Researcher: The target is the tRNA(fMet)-specific endonuclease VapC: MIYVLDTHVLIWYFIGSKRLKRKLREKIEEVRNAGGRLLVPTIVLAEALAIAEKGKVKFDFQDMYQLIKNESEFEIISFSPEILEEVLHTQIPEIHDRIIVATAKFYKAWILTKDKIIRESGEVEKL

The starting nanobody, numbered sequentially along its chain, is: QVQLQESGGGLVQPGGSLRLSCAASGTFDEYAILGWYRQAPGKERELVASIFSGGNTRYAESVEGRFTISRDNVKNTLYLQMNSLKPEDTAMYYCRDFTRMSWGQGTQVTVSS

Predicted complex (target, then binder):
């Protein structure tokens, strides 16, 4: 089973935030224990970096990035032309979320998100 | 605010063991990811072990099978058991709580004959 993490889910997981619902946290841990695949789009990393630099959420981006790179279950996914083709057929208003959803569609992955627009879109399987 | 205090370092011969401890002035968050980093002179800090909220552990390839990370939520303490130590393990060791921006002063581990 393949899962894509959106930006806030990724950050909340790494900082231990209670804003991350237990169900989503348990799924991430389950996937990691089973040797499954957690996809981290590069747009998600770019957004996380911006959030860290603005200081709205306090966390060390480099620590998170190093932990992601050191874990085989986390896969960093580039925003490729092939994913851009999927973006053209994805109906999400905000472009960053649209790219994240399109990445999930391209990999036939489920998305781990709290975003109501994404969850209600019908574009992708969700948890 | 929250301070991390590492202890348990020292001088040890190759093949020896040490147990590092990390105490926090506050409580570790239930869901916090905790880790141990090390930094040798002239090198970047590297993550050597981490423990996740569900109890899952991960290790750098260079220490896997030799180091064990654990946490005690009652005592609010993070541990690193280091066995079969090698000269390459010589470094300043730091504990890390990923919910926090600050670093402790670290504890020196020196492995030499």
């Amino acid at each position: 089973m393949i899962y894509v993490l959106d930006t806030h889910v990724l950050i909340w997981y790494f900082i231990g935030s209670k804003r991350l619902k237990r169900k989503l946290r348990e799924k991430i841990e389950e996937v990691r224990n089973a040797g499954g695949r957690l996809l981290v789009p590069t747009i998600v990393l770019a957004e996380a970096l911006a959030i860290a630099e603005k200081g709205k959420v306090k966390f060390d981006f480099q620590d998170m990035y190093q932990l992601i790179k050191n874990e085989s279950e986390f896969e960093i996914i580039s925003f490729s032309p092939e994913i851009l083709e999927e973006v053209l057929h994805t109906q999400i208003p905000e472009i960053h979320d649209r790219i994240i959803v399109a990445t999930a569609k391209f990999y036939k992955a489920w998305i781990l998100t709290k975003d109501k627009i994404i969850r209600e879109s019908g574009e992708v399987e969700k948890l | 605010q929250v301070q991390l205090q590492e202890s348990g370092g020292g001088l040890v011969q190759p093949g020896g063991s040490l147990r590092l401890s990390c105490a926090a002035s506050g409580t570790f968050d239930e869901y916090a990811i905790l880790g141990w980093y090390r930094q040798a002179p002239g090198k970047e800090r590297e993550l050597v072990a981490s423990i996740f909220s569900g109890g899952n552990t991960r290790y750098a390839e260079s220490v896997e099978g030799r180091f064990t990370i654990s946490r005690d939520n009652v005592k609010n303490t993070l541990y690193l058991q280091m066995n079969s130590l090698k000269p390459e393990d010589t470094a300043m060791y730091y504990c890390r709580d990923f919910t926090r921006m600050s670093w402790g002063q670290g504890t020196q581990v020196t492995v030499s004959s």

Modeller: Nothing here comes from an assay; all structures and effects on binding are predictions.

Researcher: Would you keep the binder mutation N56F or drop it?

Modeller: Drop it; predicted binding suffers. N56, in CDR2, hydrogen bonds to target E29 and N33. Phenylalanine cannot make those bonds, which may be why this design has no reliable pose.

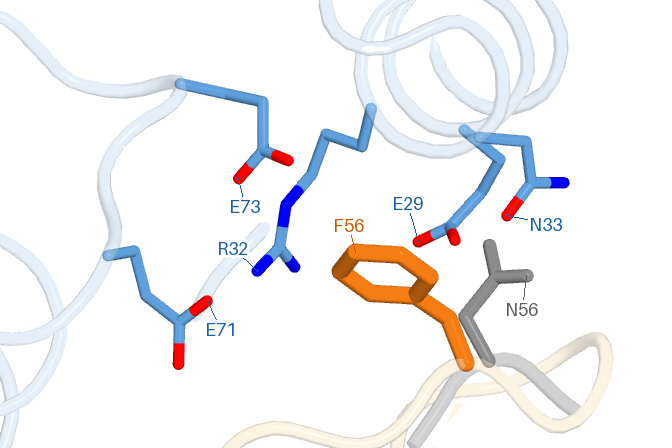
N56F near target E29, R32, N33, E71 and E73, with the old side chain gray, the new one orange and target residues blue. Here and below, any dashes link polar atoms that lie close in one sampled model; some don't hold up in repeat predictions, and the text doesn't count them.

Researcher: I only have budget for designs that improve binding. Does R96Y qualify?

Modeller: It doesn't; computed binding goes down. R96, in CDR3, forms salt bridges with target D60 and D63. The tyrosine design cannot be placed confidently, plausibly because those acids lose their positive partner.

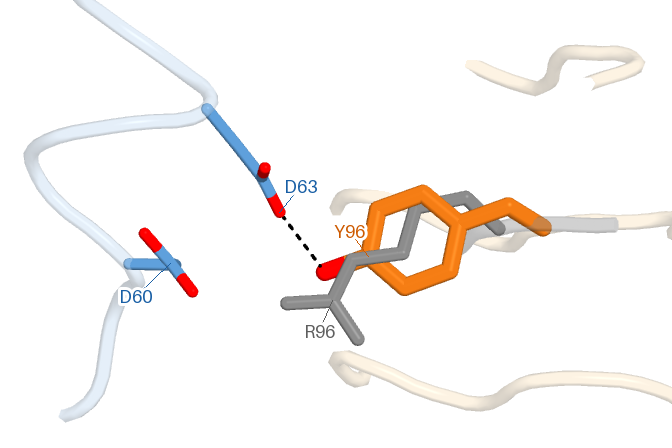
R96Y beside target D60 and D63.

Researcher: Is binding lower or higher after Y31E?

Modeller: Lower, by prediction. Y31, in CDR1, rests against target G16 and R25. Glutamate might seem suited to that arginine, but the pose becomes uncertain, and the contacts don't explain the loss.

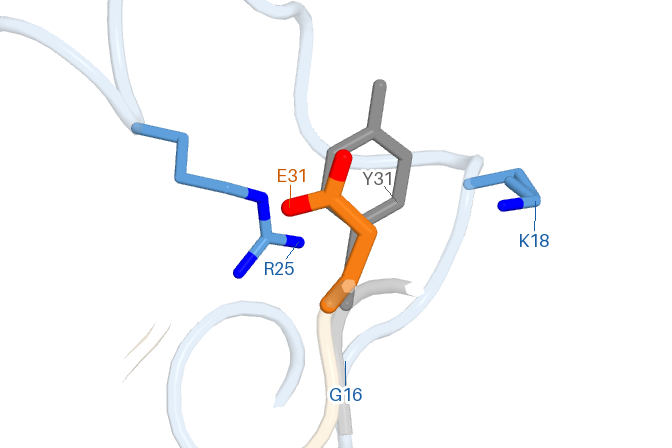
Y31E near target G16, K18 and R25.

Researcher: Would you keep S50T with F98L?

Modeller: No; predicted binding suffers badly, with no dependable pose. S50, in CDR2, only grazes target E71, while F98, in CDR3, lies against target D63 and L67. Either the added branch or the lost ring could be responsible.

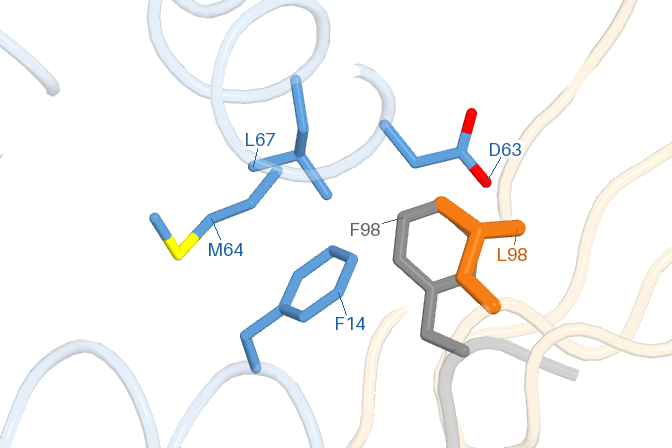
F98L among target F14, D63, M64 and L67.

Researcher: Does Y31N earn a place in my budget?

Modeller: It doesn't; modelled binding is flat. Asparagine meets target G16 and R25 as tyrosine does, suggesting that the ring is dispensable.

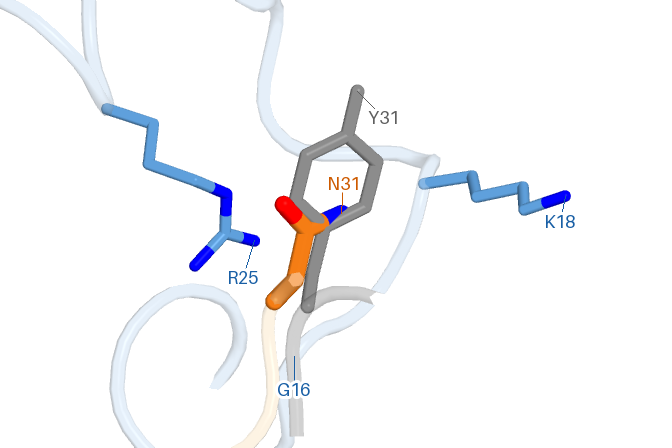
Y31N near target G16, K18 and R25.

Researcher: Is binding lower or higher with Y31F?

Modeller: Neither; the prediction is essentially the same. Phenylalanine retains the packing against target G16 and R25, so tyrosine's hydroxyl appears to add little.

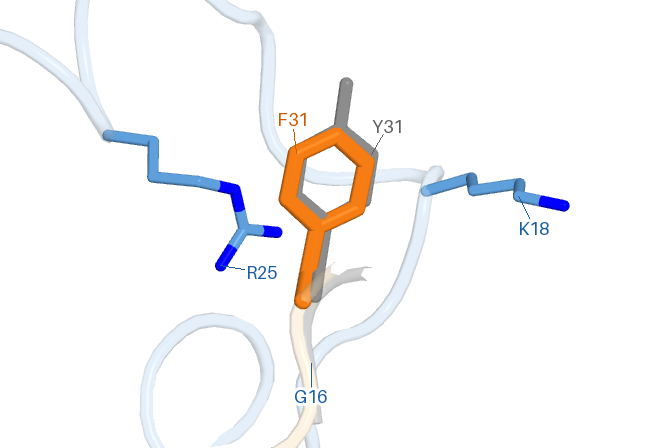
Y31F near target G16, K18 and R25.

Researcher: Keep or drop R96I?

Modeller: Drop it; expected binding falls sharply, and no convincing pose emerges. Isoleucine cannot form arginine's salt bridges to target D60 and D63. Together with R96Y, this suggests the charge matters.

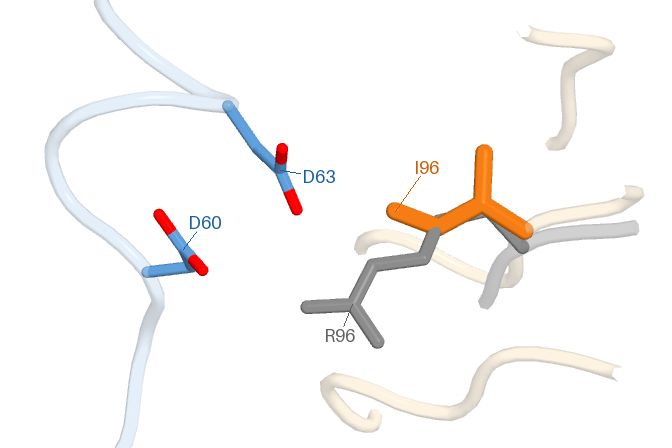
R96I beside target D60 and D63.

Researcher: Does R58I qualify as an improvement?

Modeller: No; predicted binding is level. R58, in CDR2, forms salt bridges with target E71 and E73 and hydrogen bonds to the backbone of target R32, close to that residue's like charge. Isoleucine instead packs against target R32, L67, N70 and E71. New packing and less repulsion may offset the lost bonds.

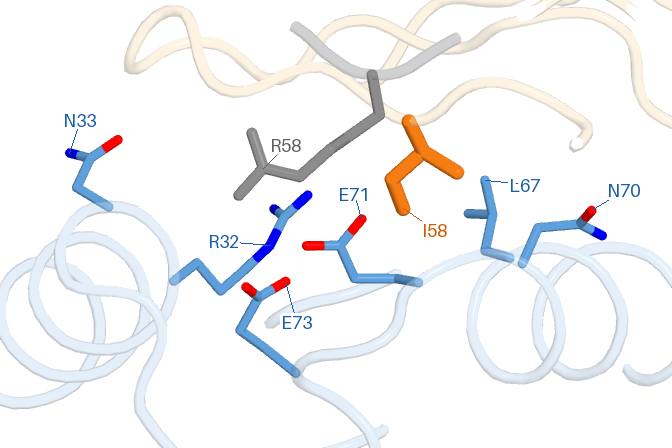
R58I among target R32, N33, L67, N70, E71 and E73.

Researcher: Does M101F lower or raise binding?

Modeller: It lowers computed binding, so the starting design remains the incumbent. M101, in CDR3, leans on target K58 and F59. With phenylalanine the pose is unresolved; perhaps a rigid ring fits less readily than flexible methionine.

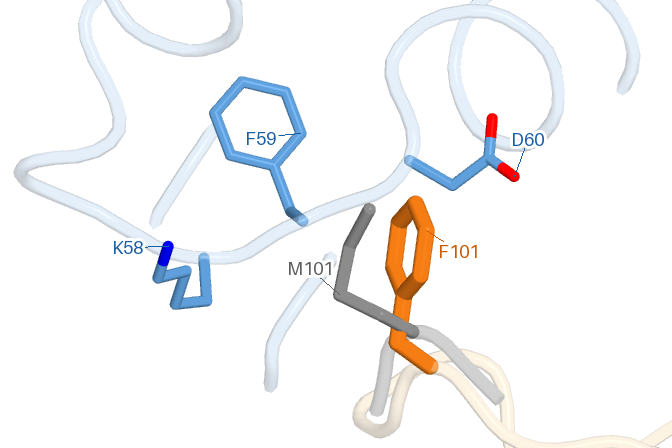
M101F beside target K58, F59 and D60.

Researcher: Would you keep S50P or drop it?

Modeller: Keep it; predicted binding improves, making this the incumbent. Serine hardly reaches target E71, whereas proline packs against target L67. Nearby, binder F52 trades target L67 for F14, binder Y37 switches its hydrogen bond from target D63 to Q66, and binder N56 loses its bond to target E29. Proline may help by covering the leucine and stiffening the backbone.

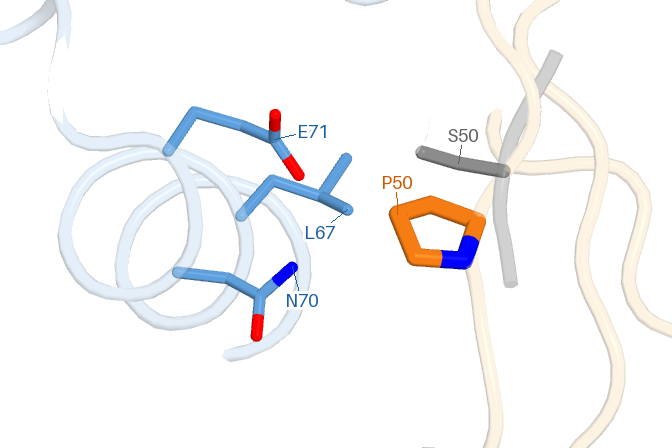
S50P near target L67, N70 and E71.

Researcher: On that incumbent, is P50L with R96N worth my budget?

Modeller: No; modelled binding drops steeply, leaving no trustworthy pose. The pair removes both the proline against target L67 and the arginine paired with target D63, so their effects can't be separated.

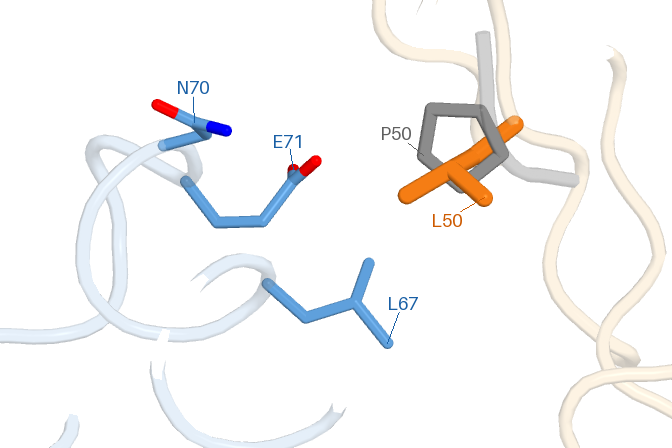
P50L near target L67, N70 and E71.

Researcher: Is binding lower or higher after P50V alone?

Modeller: Far lower, the prediction says. Proline sits against target L67, but the valine design has no clear placement. Valine is also small and nonpolar, so proline's particular shape or backbone constraint probably matters more than hydrophobicity.

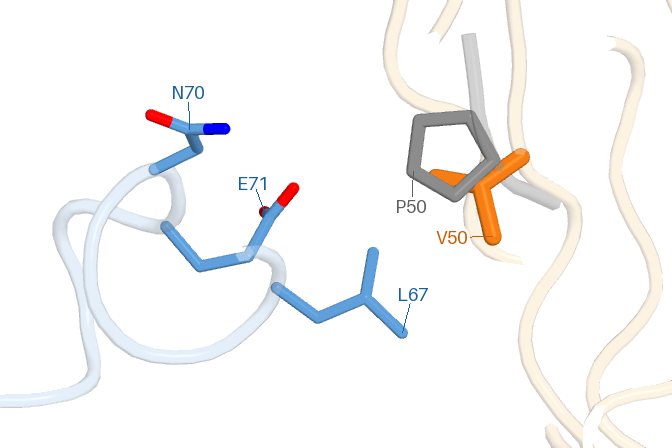
P50V near target L67, N70 and E71.

Researcher: Keep or drop I33T with R58H?

Modeller: Keep it; expected binding improves, and both join P50 in the incumbent. In CDR1, I33 packs against target F14 and L67. Threonine instead hydrogen bonds to the backbone of target F14 and meets target I15 through packing and a backbone-to-backbone bond.

At binder position 58, histidine gives up arginine's salt bridge to target E73 and bond to S72, but touches target N70 and E71 and hydrogen bonds to E71. Binder N56 also regains target E29. Compact polar groups may suit these sites, though neither mutation can be credited alone.

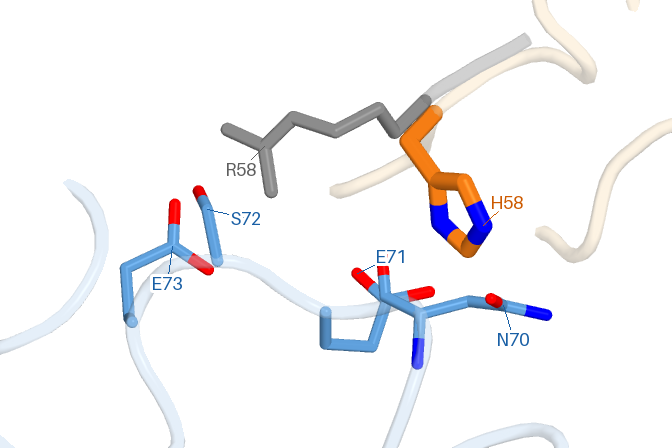
R58H beside target N70, E71, S72 and E73.

Researcher: Does D29N with N56T make the budget?

Modeller: It doesn't; predicted binding goes far down. In CDR1, D29 only brushes target K18, while asparagine touches target G16 and bonds to its backbone. Threonine at binder position 56 still contacts target R32 but loses the bonds to target E29 and N33. That loss is a plausible cause, echoing N56F, but D29N may contribute.

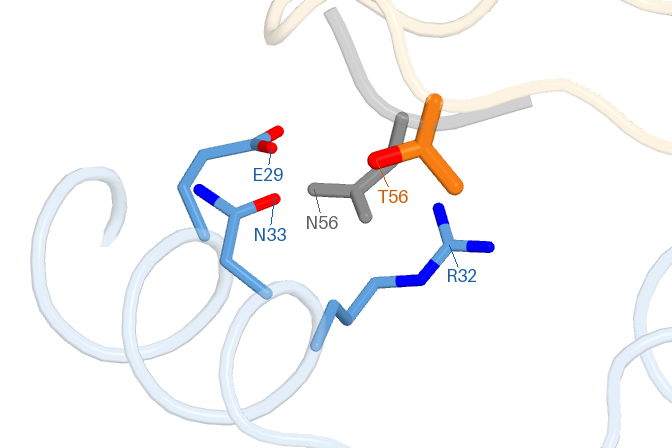
N56T beside target E29, R32 and N33.

Researcher: Lower or higher after F52N?

Modeller: Computed binding is much lower. F52, in CDR2, nestles among target Y13, F14, R32 and E71. Asparagine hydrogen bonds to target Y13 and E29, which apparently cannot replace the ring's broad packing.

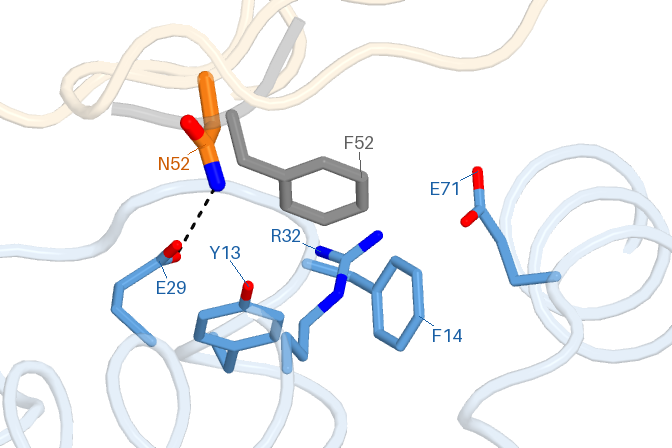
F52N among target Y13, F14, E29, R32 and E71.

Researcher: Would you keep F52Y with S53T?

Modeller: Either way; predicted binding doesn't shift, so the incumbent stays. Tyrosine keeps the packing against target Y13, F14 and E71 and gains a hydrogen bond to E71 as binder H58 loses its own, possibly an even trade. Threonine, also in CDR2, rests on target R25, which serine scarcely reaches.

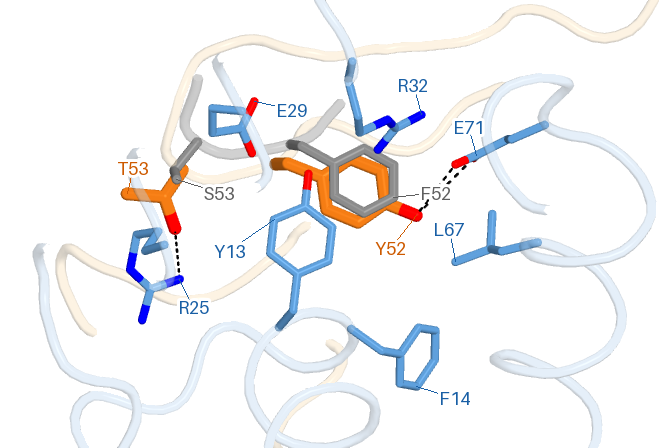
F52Y and S53T among target Y13, F14, R25, E29, R32, L67 and E71.

Researcher: Does Y31V qualify for the budget?

Modeller: It qualifies; modelled binding goes up, and this becomes the incumbent. Tyrosine here packs only against target R25, while valine meets both K18 and R25. Binder D29 gains a salt bridge with target K18, and binder L47 and F52 pick up target N70 and L67, respectively. A compact nonpolar side chain may let the loop settle closer.

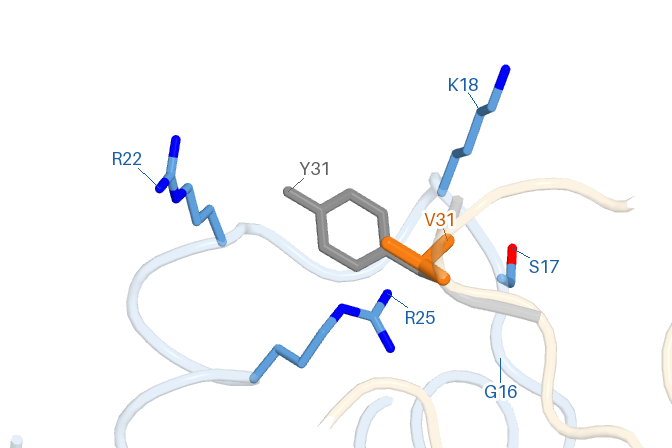
Y31V among target G16, S17, K18, R22 and R25.

Researcher: Which design is best overall?

Modeller: The one carrying Y31V, I33T, S50P and R58H. Its predicted binding is far better than the starting design's, and its interface is modelled with confidence: QVQLQESGGGLVQPGGSLRLSCAASGTFDEVATLGWYRQAPGKERELVAPIFSGGNTHYAESVEGRFTISRDNVKNTLYLQMNSLKPEDTAMYYCRDFTRMSWGQGTQVTVSS

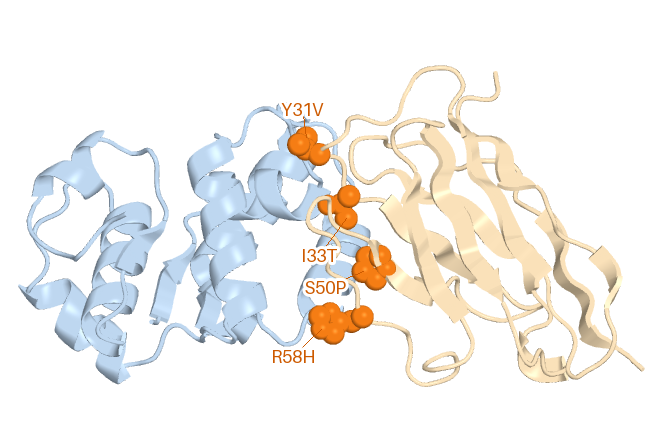
The whole final complex, with the target pale blue, the binder pale orange and side chains that differ from the start as orange spheres.

Researcher: What does this target want from a binder?

Modeller: The predictions favor nonpolar packing over target Y13, F14, I15 and L67, supplied by an aromatic ring at binder position 52, proline at 50 and probably F98. Around that, they favor matched polar partners: binder R96 for target D63, and binder N56 for target E29 and N33. Binder T33 and H58, supported only as a pair, bond to the target's F14 and I15 backbone and its E71 region, respectively. Compact binder V31 suits target K18 and R25, and flexible binder M101 suits target K58 and F59.

On the binder, the predictions argue against removing the charge at 96, the ring at 52 or the hydrogen bonds at 56. They also disfavor glutamate at 31, phenylalanine at 101, and treating proline at 50 as interchangeable with other nonpolar residues.